# Side-chain swaps in a minibinder for holo-[acyl-carrier-protein] synthase

The target is an archaeal holo-[acyl-carrier-protein] synthase.

Target sequence: MSEWNIGVDIVEIARFQQLDYSSNKEFYKRVFTPNEIKYCLSFSSPAPHFAANFAGKEAVYKAVNMFCDVKLHKIEILRDTNGSPYVNMHLSHEETTTPLQVKVSLSHSLSYAIAFAVAHKPTKSASNPTKAEAVSSHGL

Starting binder: MSEEELSDEEKLRELERLMREAERRVKKVMEGGASEENIEKVIELLMEFKEKVQKVLGMPVNLNIEV

Backbone model:
């Protein structure tokens, strides 16, 4: 049977204004992937973007933790060519026996970043269709 | 009444729409600051969102909220 879960997070942008990247690289590298850091630093004001990605990672964490144990840095949130956010989950082999579909929505205001996430574990046990082999069909 | 249920793909698309709607509404409230009154409004909006999600999925869901 299919399983679903949801996560939400709200983060103050000021946390990332006070923790500037150049003075706090170890914190950022522990939480964000290299590609996420590159993305956020591409903006003239990176703090809102770090806050939004952090809120996104926390929301995804909450949505997926009923299915797997994952650390924040293993949850990678990037943007596609249309600017829409997407999630890469860097799970171990044992954790990927059933794929998770994860979607995220995130944005920021002047003071806050917000994020919503949905996780879906599809049912892989399509009943073994009766393997009654159809008699071979010949032609039309 | 129809008993036809949305496919998992259709459910996911509708949940994405609901997430964007909730995001917009919560953002608008938070633009007024993090007062206790605005936090209460955010909680109400999240409970409305939870109810809409449950209707789409046809099942109860737990909503983990941290502010």
């Amino acid at each position: 049977m299919s399983e679903w879960n949801i996560g939400v997070d709200i983060v103050e942008i000021a946390r990332f204004q006070q923790l500037d990247y150049s003075s706090n690289k170890e914190f950022y590298k522990r939480v964000f992937t290299p590609n996420e850091i590159k993305y956020c630093l591409s903006f003239s004001s990176p703090a809102p973007h770090f806050a939004a990605n952090f809120a996104g990672k926390e929301a995804v964490y909450k949505a997926v933790n009923m299915f797997c144990d994952v650390k924040l840095h293993k949850i990678e949130i990037l943007r596609d060519t249309n600017g829409s956010p997407y999630v890469n989950m860097h799970l171990s082999h044992e954790e990927t026996t059933t794929p998770l579909q994860v979607k995220v929505s995130l944005s920021h205001s002047l003071s806050y970043a917000i994020a919503f996430a949905v996780a879906h574990k599809p049912t892989k046990s399509a009943s073994n269709p009766t393997k009654a082999e159809a008699v071979s069909s010949h032609g039309l | 009444m129809s008993e036809e249920e949305l496919s998992d793909e259709e459910k996911l698309r509708e949940l994405e729409r609901l997430m964007r709607e909730a995001e917009r509404r919560v953002k608008k409230v938070m633009e007024g600051g993090a007062s206790e009154e605005n936090i209460e409004k955010v909680i109400e909006l999240l409970m409305e969102f939870k109810e809409k999600v449950q209707k789409v999925l046809g099942m109860p869901v737990n909503l983990n909220i941290e502010v």

All structures and outcomes here are computed predictions of the interface, and none has been measured.

## The first helix near target Trp4

The first variant changes binder leucine 15 to isoleucine, isoleucine 39 to methionine and valine 67 to isoleucine. It ranks far higher than the start and becomes the running best. Leu15 lies against target Trp4, and Ile15 keeps that contact while reaching Val118. Binder Leu12 also gains Val118, and Met19 spreads onto target Val104 and Ser105. Neither Met39 nor Ile67 holds a lasting contact with the target. A closer hydrophobic fit along the helix is a plausible cause, but no swap can be credited alone.

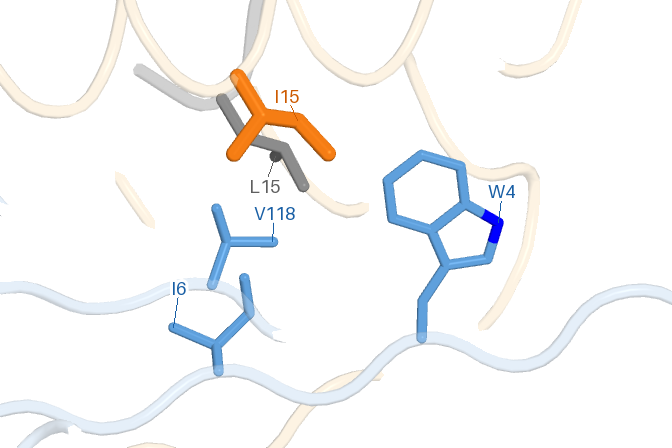
Leucine 15 to isoleucine near target Trp4, Ile6 and Val118, with the old side chain gray, the new one orange and target residues blue. Throughout, dashed lines are the polar contacts of just the one model drawn; the text goes by what most predictions agree on, which may be fewer bonds.

Swapping binder leucine 12 to phenylalanine is predicted to be strongly deleterious. Leu12 sits among target Trp4, Gln101, Lys103 and Val118, and the ring keeps these neighbours and adds His120. The extra contact brings no benefit, perhaps because a rigid ring fits the space poorly.

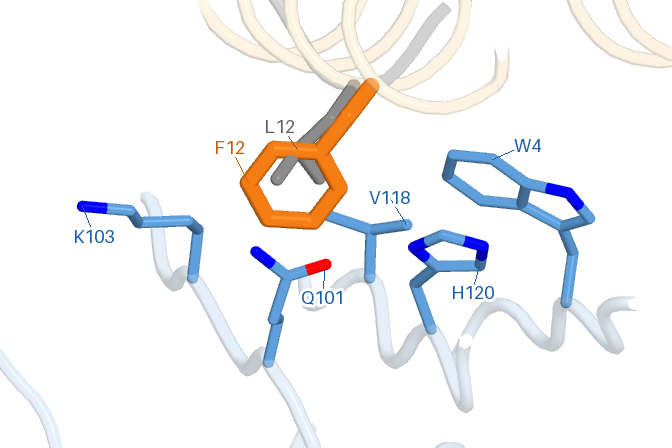
Leucine 12 to phenylalanine among target Trp4, Gln101, Lys103, Val118 and His120.

With leucine 12 to proline, the variant ranks far lower. The prediction cannot place this binder reliably, so there are no new contacts to compare. Proline lacks a backbone NH and probably distorts the first helix, besides giving up leucine's reach toward target Trp4 and Val118.

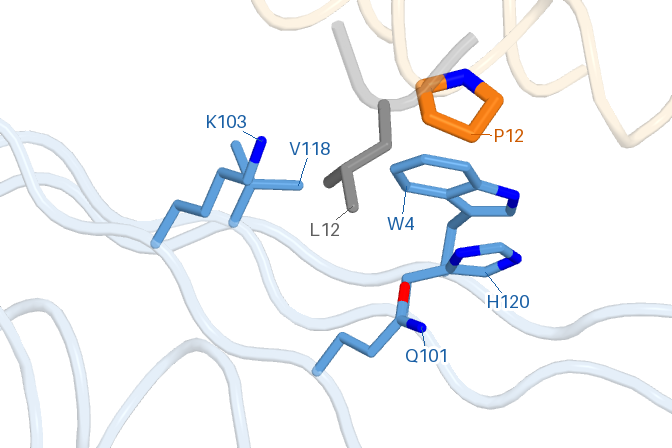
Leucine 12 to proline, with target Trp4, Gln101, Lys103, Val118 and His120.

## The binder's strand and the flanks of the interface

Together, binder alanine 22 to glutamate, leucine 57 to valine and glutamate 66 to aspartate are predicted to be about neutral, and none is kept. Glu22 still touches target Phe116, and Val57 still touches Trp4. Glu66 only grazes target Ile10, while Asp66 brushes Val8 through Ile10 and Lys62. Binder Asn62 and Asn64 gain backbone hydrogen bonds to target Ile6, but Phe49 loses its contact there and Asp8 loses its bond to target Ser2. Gains and losses may cancel.

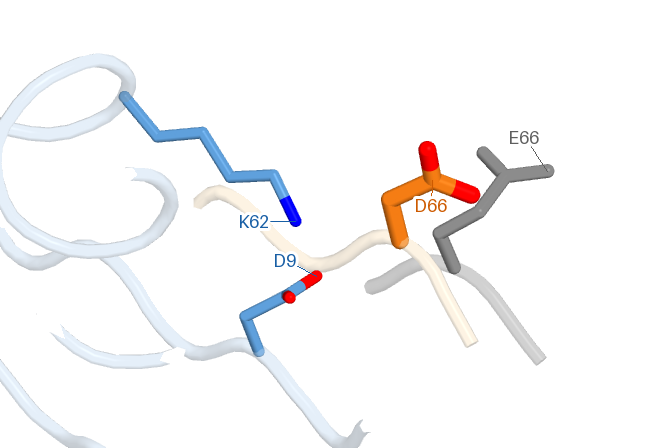
Glutamate 66 to aspartate near target Asp9 and Lys62, with the old binder overlaid on the new pose.

The modelled interaction gets stronger with binder glutamate 66 to serine, which joins the running best. Where glutamate hardly meets the target, Ser66 pairs its backbone with target Val8 and Ile10 and hydrogen-bonds to Asp9 and Lys62. Binder Asn64 adds backbone pairing with target Ile6. A small, uncharged side chain probably lets the two strands join as a sheet without bringing a negative charge near Asp9.

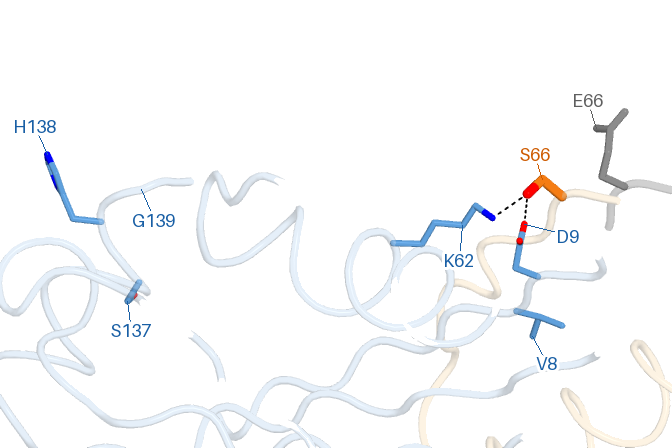
Glutamate 66 to serine beside target Val8, Asp9 and Lys62.

A variant combining binder aspartate 8 to phenylalanine, glutamate 31 to arginine and leucine 63 to isoleucine ranks far lower. Phe8 lies against target Trp4, Gln101 and His120 but cannot make aspartate's hydrogen bonds to Ser2 and His120. Arg31 has no stable partner, and Ile63 keeps leucine's contact with target Ile6. Along the strand, binder Asn64 loses bonds to target Asn5 and Ile6, though Asn62 gains one to Ile6. The lost polar contacts may matter, but the swaps cannot be separated.

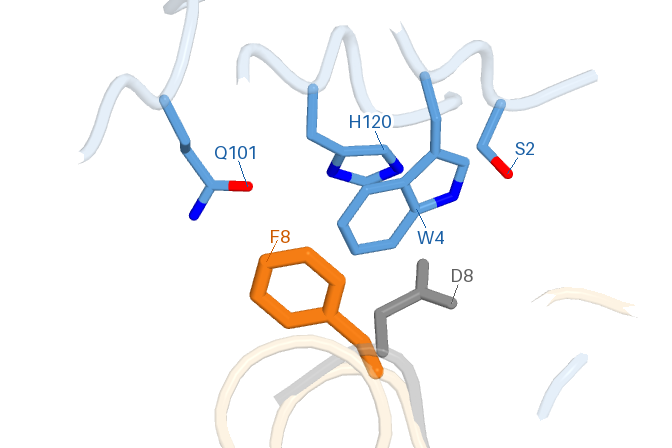
Aspartate 8 to phenylalanine near target Ser2, Trp4, Gln101 and His120.

## The helices over the target's sheet

Binder glutamate 16 to phenylalanine makes the modelled interaction much weaker. Both side chains rest against target Lys103, but only glutamate complements its positive charge. Farther away, binder Asn64 loses its hydrogen bonds to target Asn5 and Ile6, which suggests that the disturbance reaches the strand.

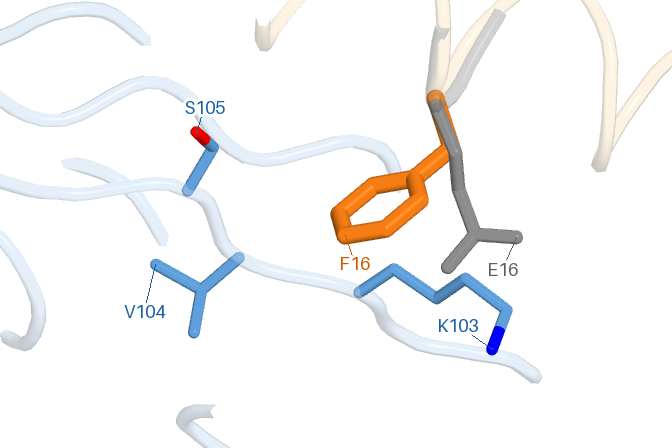
Glutamate 16 to phenylalanine beside target Lys103, Val104 and Ser105.

Changing binder glutamate 23 to lysine is predicted to be deleterious. Glu23 hydrogen-bonds to target Ser105 and Ser107 while lying against Leu106 and Phe116. Lysine covers much the same surface but loses the bond to Ser107, so it may bury a charge with less compensation.

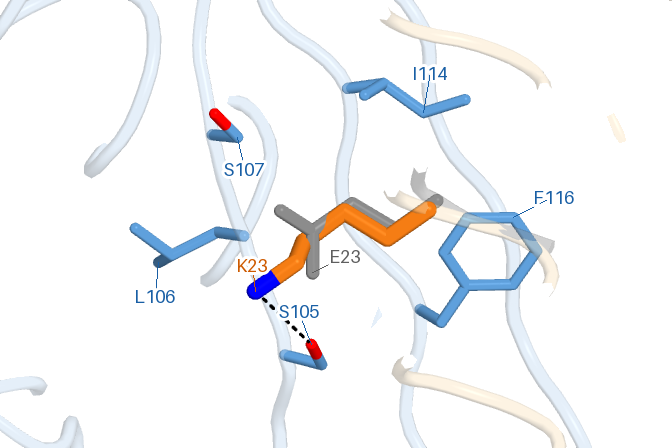
Glutamate 23 to lysine over target Ser105, Leu106, Ser107, Ile114 and Phe116.

The variant with binder alanine 22 to threonine ranks far lower. Either residue touches target Phe116, and neighbouring binder Glu23 loses contact with target Leu106. Size alone is an unlikely cause, since glutamate appeared here in a neutral combination. Threonine branches close to the backbone, which may suit this helical site poorly.

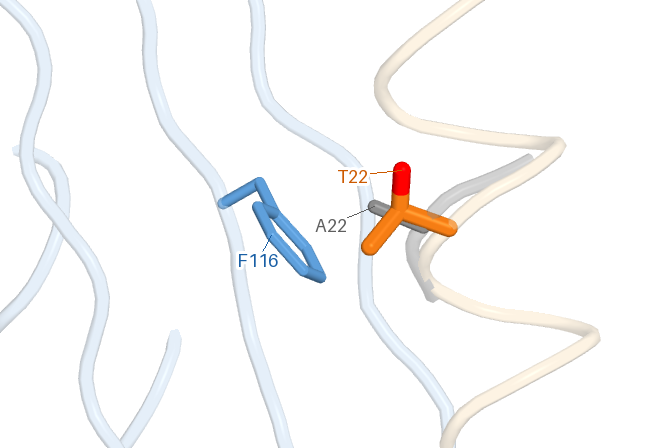
Alanine 22 to threonine next to target Phe116.

Binder methionine 19 to phenylalanine is predicted to be highly deleterious, and no trustworthy arrangement of the complex emerges. Met19 stretches across target Val104, Ser105 and Phe116 through Val118. Its flexible chain can presumably follow this surface in a way that a broad ring cannot.

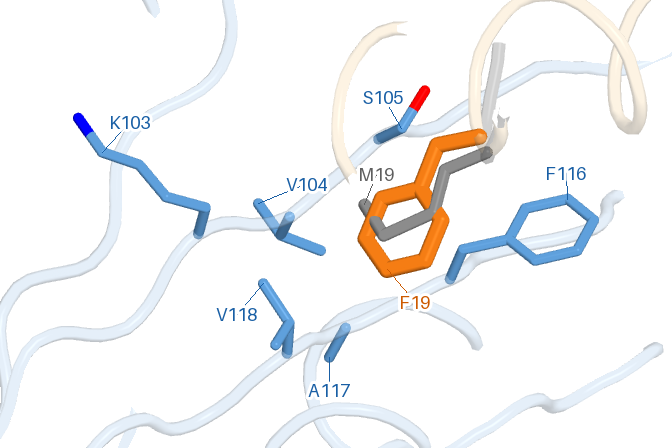
Methionine 19 to phenylalanine, with target Lys103 through Ser105 and Phe116 through Val118.

In the binder's second helix, valine 42 to isoleucine ranks lower. Both residues only skim target Ile10. Binder Met30 and Val61 actually gain contacts elsewhere, so the contacts do not explain the drop.

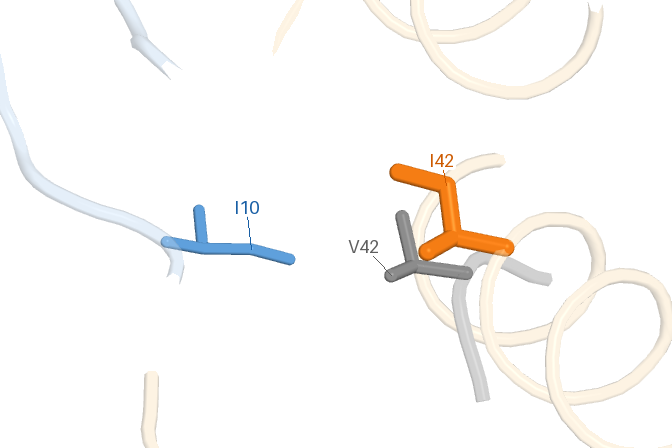
Valine 42 to isoleucine near target Ile10.

Swapping binder glutamate 23 to leucine is predicted to be beneficial, and the variant becomes the running best. Leucine gives up the hydrogen bonds to target Ser105 and Ser107 but lies against both, along with Leu106 and Phe116. Binder Lys27 now bonds to target Ser107 and the backbone of His108. The site seems to prefer a nonpolar cover, with a neighbour supplying the polar contacts.

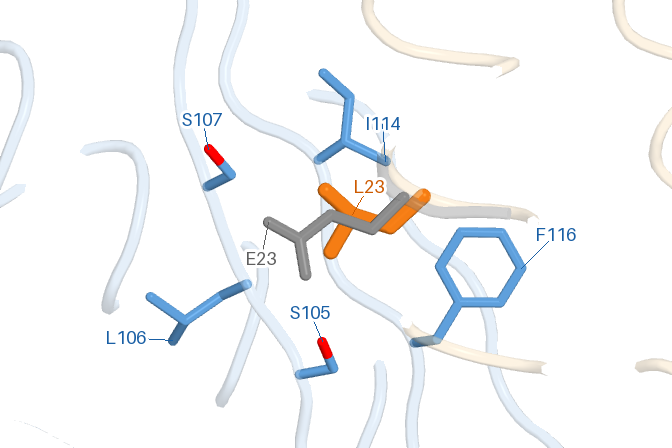
Glutamate 23 to leucine over target Ser105, Leu106, Ser107, Ile114 and Phe116.

## The Trp4 patch and the paired strands

On this new background, binder leucine 12 to phenylalanine ranks lower, though by less than before. The ring again adds target His120 to leucine's neighbours. The repeat supports the inference that shape matters more here than extra reach.

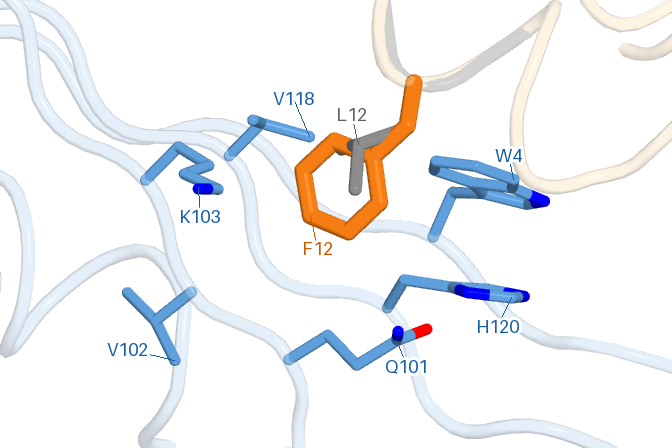
Leucine 12 to phenylalanine among target Trp4, Gln101, Val102, Lys103, Val118 and His120.

The modelled interaction gets much weaker with binder serine 66 to asparagine. Serine's backbone pairing with target Val8 and Ile10 disappears, as does its bond to Asp9, and Asn66 finds no lasting partner. Being uncharged is evidently not enough. Glutamate and aspartate also fail to pair here, so serine's small size is a likely advantage.

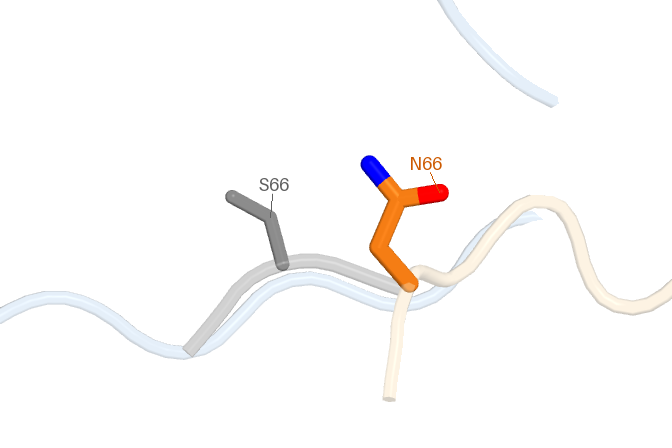
Serine 66 to asparagine, with the old binder overlaid on the new pose.

Binder leucine 12 to methionine leaves the ranking about level, so leucine stays. Methionine meets the same target residues, Trp4, Gln101, Lys103 and Val118. A flexible nonpolar chain of similar size appears to fill the site about equally well.

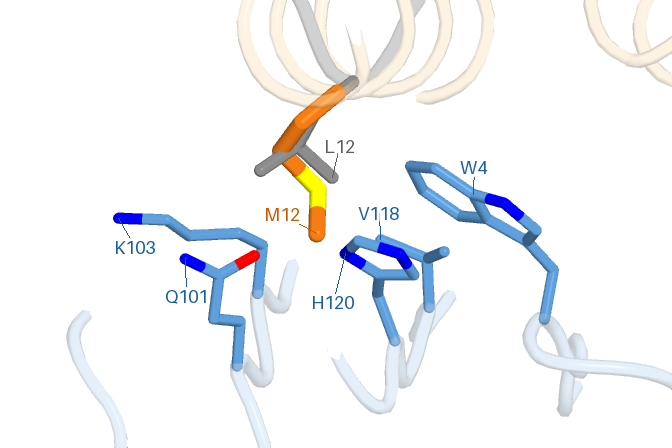
Leucine 12 to methionine among target Trp4, Gln101, Lys103, Val118 and His120.

With binder leucine 63 to methionine, the variant ranks higher and takes over as the running best. Leu63 rests on target Ile6, while the longer Met63 spans Ile6 and Val8, plausibly covering more of that strand's hydrophobic face. Binder Val61 gains contact with target Trp4. Hydrogen bonds also shift: binder Glu9 and Asn62 gain bonds to target Gln101 and Asn5 respectively, while Asn64 and Ser66 lose some of theirs.

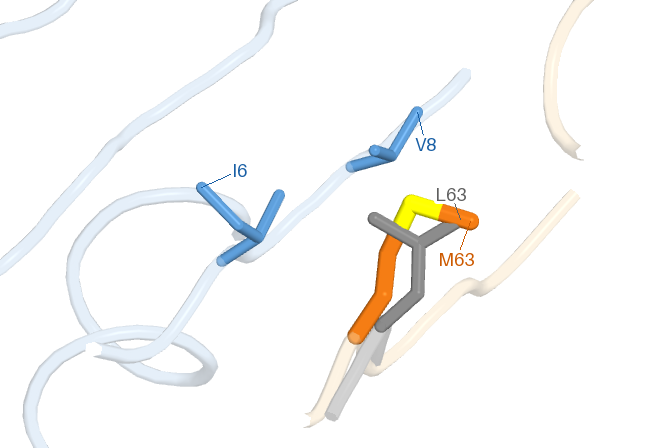
Leucine 63 to methionine against target Ile6 and Val8.

## The patch around target Ser107

Binder leucine 23 to lysine weakens the modelled interaction and is not kept. Lysine gains a hydrogen bond to target Ser105 but loses leucine's contact with Ile114, and binder Lys27 loses its bond to target Ser107. Lysine thus trails both glutamate and leucine here, perhaps because its positive charge is partly buried and close to Lys27.

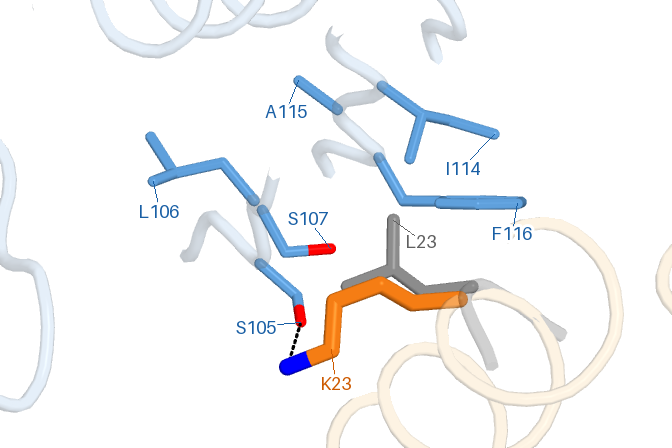
Leucine 23 to lysine over target Ser105 through Ser107 and Ile114 through Phe116.

## The whole interface

The best design overall is the variant that introduced Met63. It also carries Ile15, Leu23, Met39, Ser66 and Ile67, ranks far higher than the start, and has a confidently predicted interface.

Final binder: MSEEELSDEEKLREIERLMREALRRVKKVMEGGASEENMEKVIELLMEFKEKVQKVLGMPVNMNISI

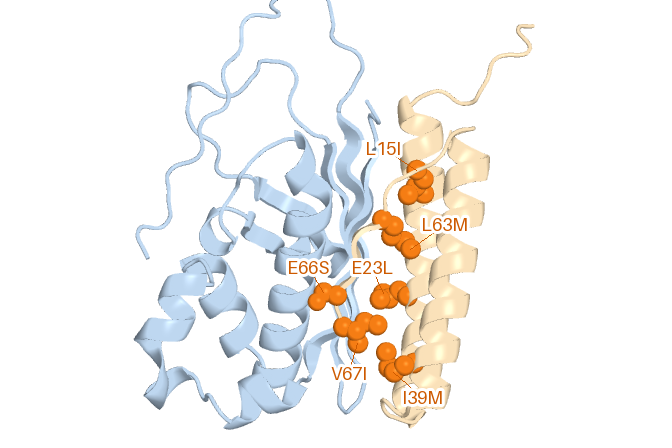
The final complex, with the target pale blue, the binder pale orange and side chains that differ from the start as orange spheres.

The predictions favor a helix that lays nonpolar, nonaromatic side chains across the target's sheet. Binder position 12 takes leucine or methionine beside target Trp4, with Ile15 nearby, although Ile15 was never tested alone. Met19 and Leu23 cover the surface around target Phe116, with alanine at 22. At the margins, the predictions favor keeping binder Glu16 by target Lys103, and Lys27 supplies hydrogen bonds to target Ser107 and His108.

They also favor a binder strand that pairs its backbone with target Ile6 through Ile10, with methionine at 63 covering Ile6 and Val8 and a small serine at 66. The binder swaps to avoid, by these predictions, are phenylalanine at 12, 16 or 19, proline at 12, threonine at 22, lysine at 23, isoleucine at 42 and asparagine at 66.